How does a protein loop grip a surface where oily and polar groups sit side by side? Covering a leucine or tyrosine ring releases ordered water, but covering a glutamate or arginine carries a cost unless the binder supplies a partner. Our target, a DUF1934 domain-containing protein from Clostridiaceae, presents this mixture, largely on beta strands, and our binder is a nanobody. Every structure and binding effect here, however believable, is computed and has not been measured.

Here is the target: MENKRLISVKTKQLIDGQEETIELISEGIYYKDNDVYIAEYDESEISGMEGTRTTLVIGRDSLNIIRRGTTTSDLRFKKGESHTAFYTTPYGALEITISTNQVNIEADEKGAKVYLEYKMHATGLDPIINKLELNIK

Here is the starting nanobody: EVQLVESGGGLVQPGRSLTLSCAASGFTVSSYLMGWYRQAPGKQRELVAAIFGGSTNYADSVKGRFTISRDNAKNSIYLQMNSLRPEDTALYYCARVYLSVSAPKPSVWGQGTQVTVSS

We number each chain sequentially, without an antibody scheme. Each mutant is compared with the parent, the best design so far.

## S102I

We begin in the nanobody's CDR3 loop, where Ser102 hydrogen-bonds to target Thr11. With isoleucine, predicted affinity increases, and this mutant becomes the parent. Ile102 lies against target Val9, Thr11 and Leu132, and its backbone bonds to Arg67. Covering this nonpolar patch is probably worth more than the serine's bond.

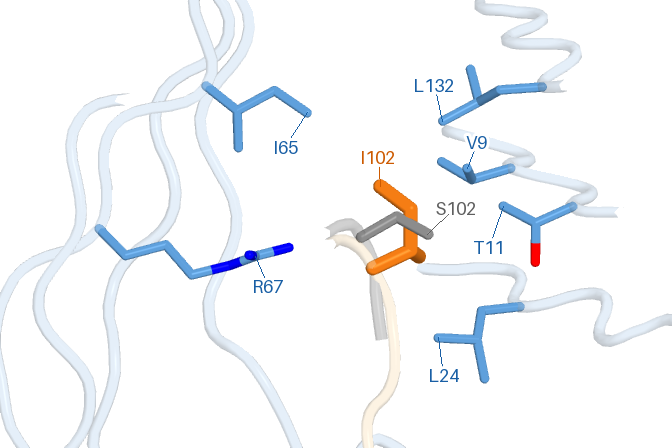
S102I near target Val9, Thr11, Arg67 and Leu132, with the old side chain gray, the new one orange and target residues blue. Dashes in these pictures mark polar contacts in a single prediction; the text follows the consensus of the predictions, so the two can differ.

## Y98F+S100F+K105S

Tyr98 bonds to target Thr11 and covers Gln13, Glu20 and Ile22. Our Ser100 bonds through its backbone to target Tyr87, while our Lys105 reaches target Ile22 and Ile46. Predicted affinity is lower. Both phenylalanines find packing, but all three positions lose their hydrogen bonds, which may outweigh it.

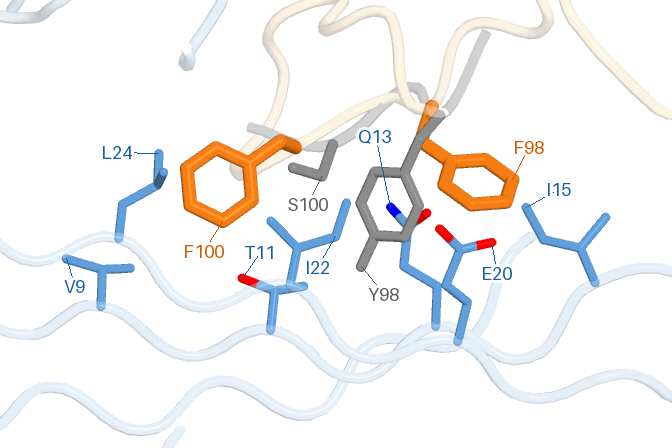
Y98F and S100F with target Thr11, Ile15, Glu20 and Ile22.

## G26L

In CDR1, the backbone of Gly26 bonds to target Gln18. Leucine leaves predicted affinity about the same. That bond persists, and the added side chain apparently finds nothing to hold.

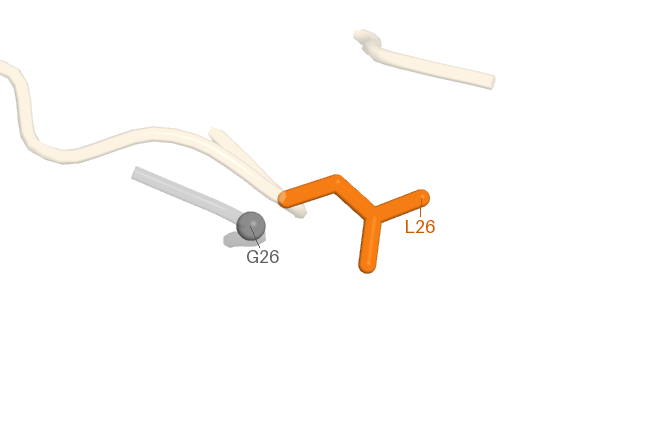
G26L, with no target residue near enough to draw.

## S107T

Ser107, in CDR3, bonds to target Glu20. The threonine mutant scores level with the parent, which we keep. The bond survives, and new contact with target Ile22 seems to add little.

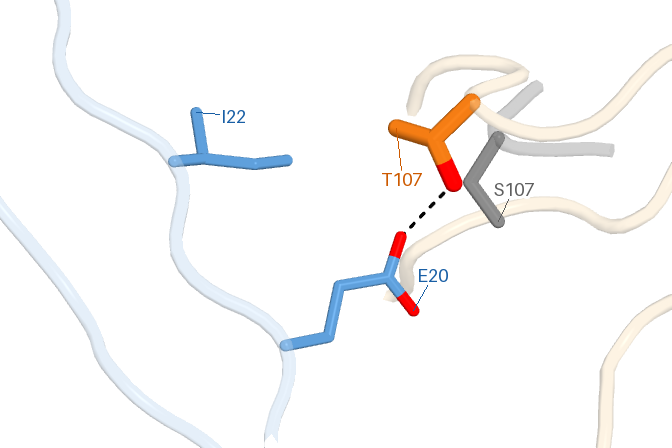
S107T beside target Glu20 and Ile22.

## V101K

Val101, also in CDR3, rests against target Leu75, its backbone bonded to Arg67. With lysine, predicted affinity is far lower. The complex cannot be modelled reliably, so we have no new contacts to read. Plausibly, a long, positive side chain fits poorly among hydrophobic residues and beside an arginine.

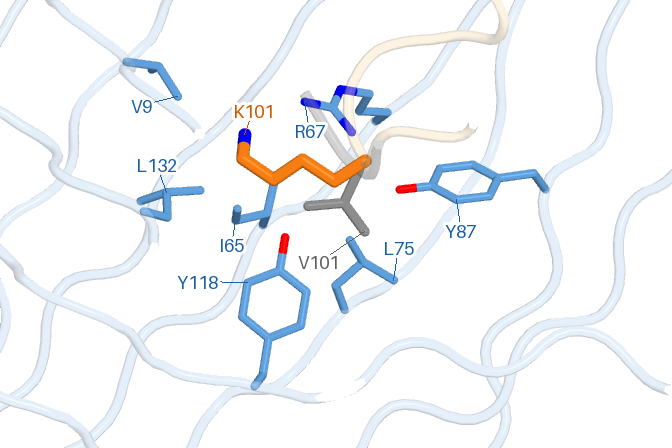
V101K among target Ile65, Arg67, Leu75 and Tyr118.

## P104I

Pro104 of CDR3 leans on target Tyr91. The isoleucine mutant is superior by the score, and we carry it forward. Ile104 contacts target Tyr87, Thr89 and Tyr91 and forms a main-chain hydrogen bond with Ser47. Some contacts elsewhere disappear, but replacing proline frees a backbone NH and may let the loop settle more snugly.

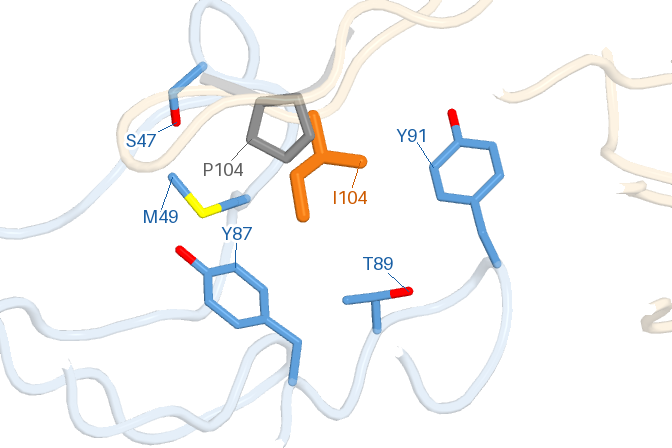
P104I with target Ser47, Tyr87, Thr89 and Tyr91.

## S100G

Ser100 now only grazes target Gln13, Tyr87 and Met120. Removing its side chain makes no real difference to predicted affinity. Glycine skims the same residues, suggesting that the hydroxyl contributes little.

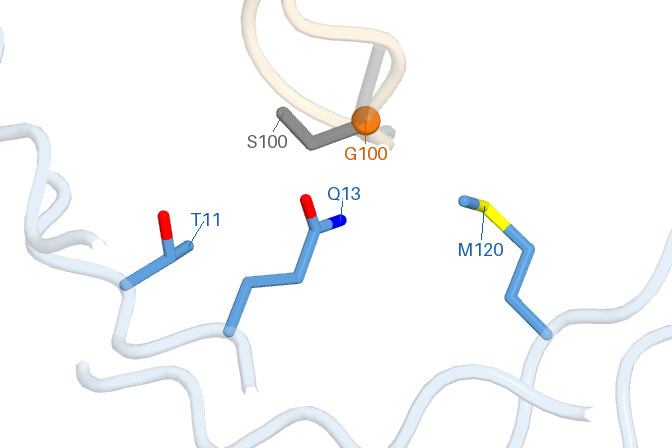
S100G near target Thr11, Gln13 and Met120.

## V29F+S30M+F52V

In CDR1, Val29 has no lasting contact and Ser30 brushes target Leu125. In CDR2, Phe52 covers target Leu94, Ala122 and Leu125. Predicted affinity is higher, and all three replacements join the parent.

Met30 lies against target Asp126, their backbones hydrogen-bonded. Our Val52 retains target Leu94 and Leu125, while our Phe29 makes no consistent contact. The new CDR1 attachment is an attractive explanation, but the replacements are not tested separately.

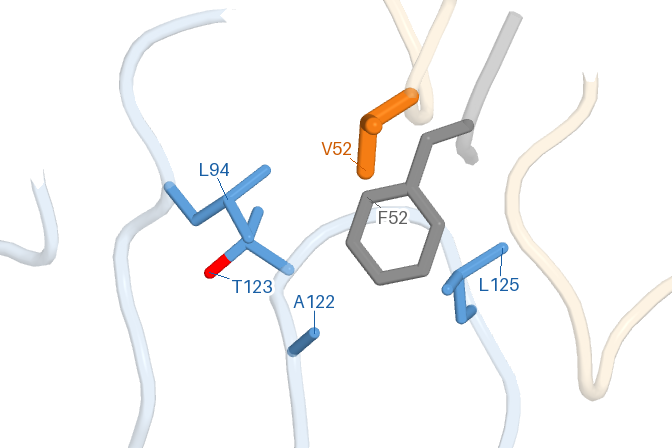
F52V beside target Leu94, Ala122 and Leu125.

## K105F

Lys105 touches target Ile46 and bonds to its backbone. Predicted affinity holds steady with phenylalanine. The ring meets target Ile22 instead, apparently an even trade, and the parent stands.

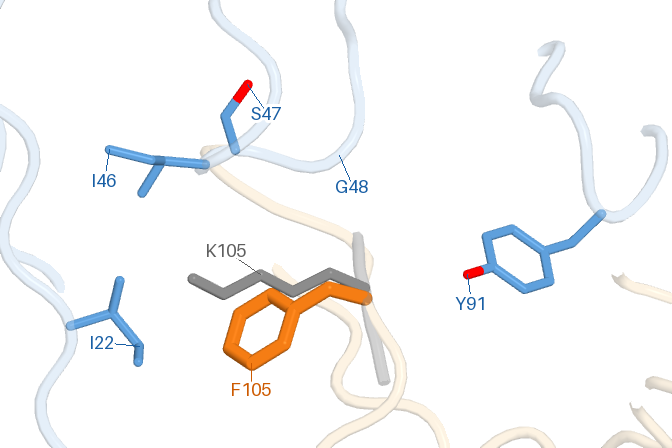
K105F with target Ile22, Ile46 and Ser47.

## Y98D

Tyr98 lies across target Gln13, Glu20 and Ile22. With aspartate, predicted affinity is essentially unchanged. Yet the packing is gone, and a negative charge sits near target Glu20. The contacts do not explain this tolerance, and we keep tyrosine.

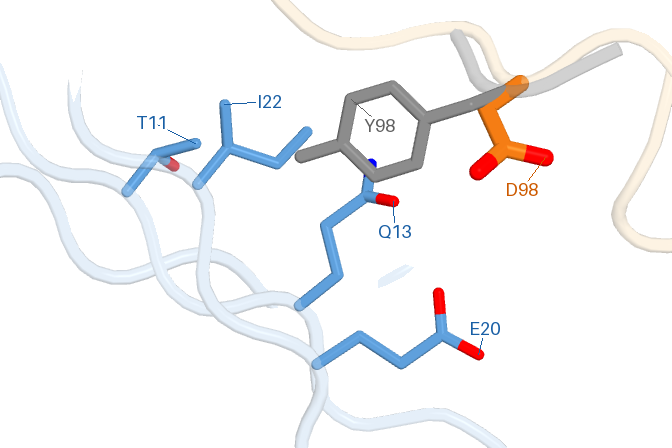
Y98D near target Gln13, Glu20 and Ile22.

## N57Y+L99V+S100Q

Asn57 of CDR2 bonds to the backbone of target Pro90 and touches Tyr91 and Gly92. In CDR3, Leu99 contacts target Tyr87, Leu94 and Met120, with a backbone bond to Gln13, while our Ser100 makes only glancing contacts. Predicted affinity decreases sharply.

Tyr57 loses its hydrogen bond, and the shorter Val99 loses its bond and most of its packing. Gln100 reaches target Gln13, but that seems too little to compensate.

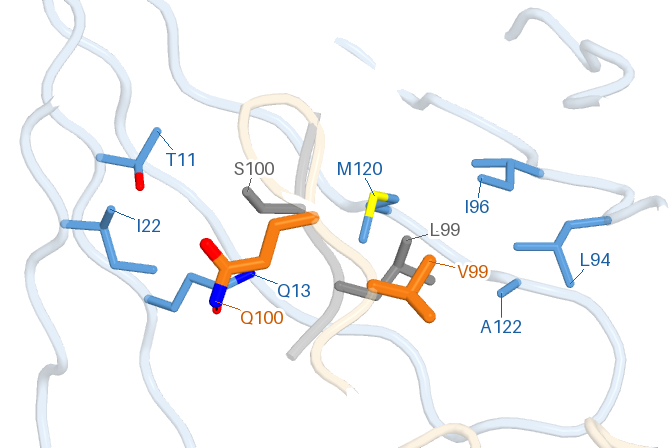
S100Q and L99V with target Gln13, Leu94 and Met120.

## S31I+Y32H+L99F

Ser31 and Tyr32 of CDR1 both touch target Ile15, and the tyrosine bonds to target Glu20. Our Leu99 occupies the hydrophobic patch just described. This mutant is inferior by the score. Ile31 and Phe99 gain neighbours, but His32 loses the bond and scarcely reaches the target, and Met30 no longer rests against target Asp126. A loosened CDR1 may be responsible.

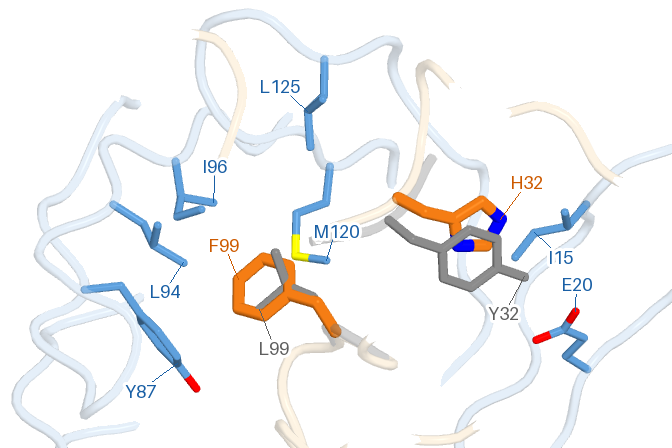
L99F and Y32H with target Ile15, Glu20, Tyr87, Leu94 and Met120.

## R96I

Arg96, at the base of CDR3, forms a salt bridge with target Glu20 in the starting design but hardly reaches it in this parent. With isoleucine, predicted affinity decreases. Our Ile96 has no stable target contact. Arginine may offer longer-range attraction or support the loop's shape.

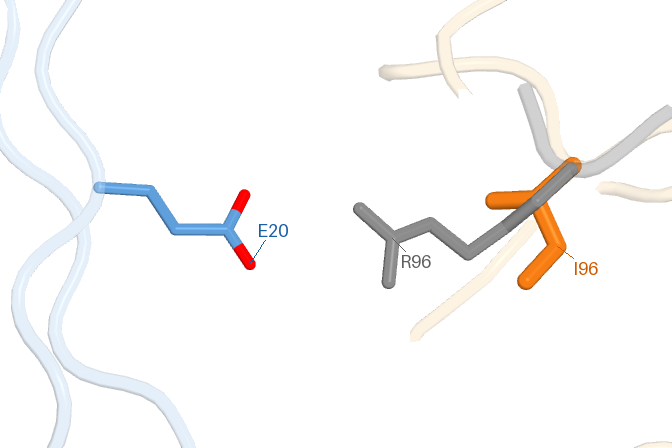
R96I and target Glu20.

## M30S+Y98L+I102T

Met30 rests on target Asp126, and our Tyr98 spans target Gln13, Glu20 and Ile22. Our Ile102 now covers target Val9, Lys10, Thr11, Ile22 and Leu24. Predicted affinity is lower for this combination. Ser30 and Thr102 add hydrogen bonds to target Asp126 and Thr11 respectively, but packing shrinks at all three positions. Since position 98 tolerates aspartate, the other replacements are likelier causes.

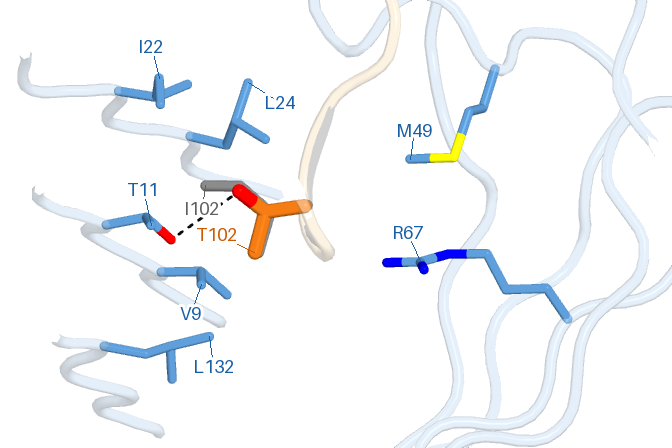
I102T among target Val9, Thr11, Ile22 and Leu24.

## G53H

Gly53, in CDR2, sits at the edge of contact with target Thr123 and Gly124. The histidine mutant roughly ties with the parent by the score and is not kept. Its ring lies against both residues, perhaps too exposed to gain much.

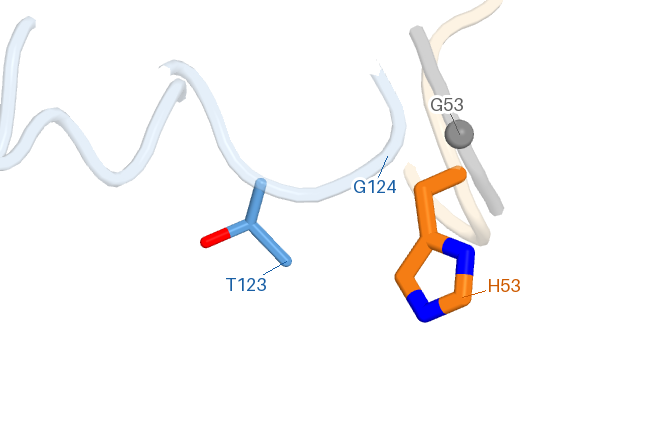
G53H beside target Thr123 and Gly124.

## M30S+V97T+V101A

Met30 again starts against target Asp126. In CDR3, Val97 touches target Tyr91, and Val101 nestles among target Leu75, Phe77 and Tyr118. Predicted affinity decreases. Our Thr97 keeps its contact, but Ser30 trades packing for a hydrogen bond, and Ala101 loses target Leu75 while gaining a backbone bond to Tyr118. Reduced nonpolar burial is a reasonable guess at the cause.

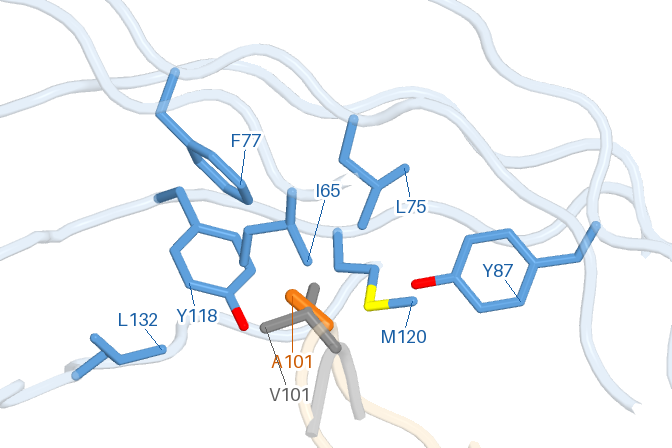
V101A among target Leu75, Phe77 and Tyr118.

## M30S+V52F+I102G

Here we replace Met30 at target Asp126, Val52 at target Leu94 and Leu125, and Ile102 on the strands around target Val9. The result is inferior by the score. Phe52 regains target Ala122, but Ser30 loses its hold on target Asp126, and Gly102 only skims its surroundings. Lost packing and a floppier CDR3 could both contribute.

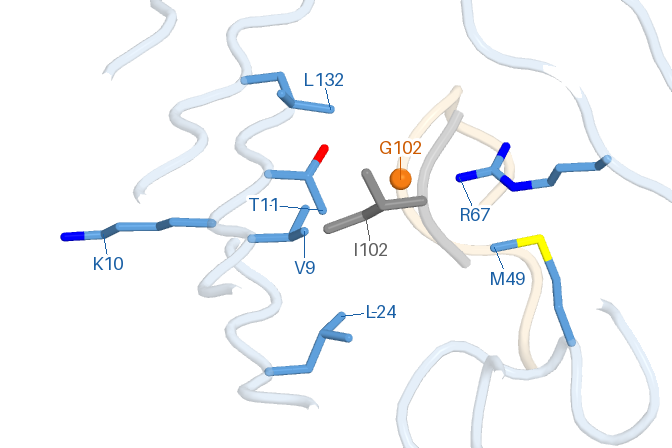
I102G with target Val9, Lys10, Thr11 and Leu24.

## What the target asks for

The best design is the eighth mutant, carrying V29F+S30M+F52V+S102I+P104I. Its predicted affinity is far higher than that of the starting nanobody, and its interface is modelled with confidence.

Here is its sequence: EVQLVESGGGLVQPGRSLTLSCAASGFTFMSYLMGWYRQAPGKQRELVAAIVGGSTNYADSVKGRFTISRDNAKNSIYLQMNSLRPEDTALYYCARVYLSVIAIKPSVWGQGTQVTVSS

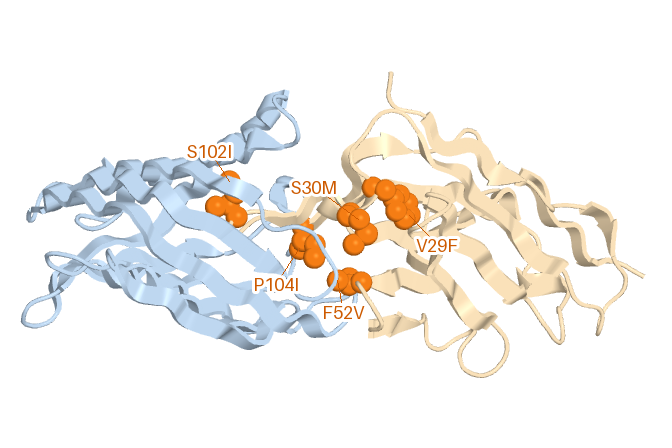
The whole complex, with the target pale blue, the binder pale orange and side chains that differ from the start as orange spheres.

The predictions favor a CDR3 that brings branched, nonpolar side chains to the target's hydrophobic patches. Ile102 near target Val9 and Ile104 near target Tyr91 have the cleanest support, since each helps as a single replacement. Val101 at target Leu75 and Leu99 at target Leu94 and Met120 also look worth preserving, though the evidence for leucine comes from combined replacements.

Around that core, the predictions favor Met30 against target Asp126, in company with our Phe29 and Val52. They also favor keeping the nanobody's polar partners: Arg96 and, less certainly, Tyr32 near target Glu20, and Asn57 at the backbone of target Pro90.

Binder positions 26, 53, 98, 100, 105 and 107 each accept a replacement without predicted benefit, so extra contact alone is not enough. Above all, the predictions argue against lysine at 101, and they disfavor combinations that shrink the hydrophobic side chains at 99, 101 or 102, even when new hydrogen bonds appear.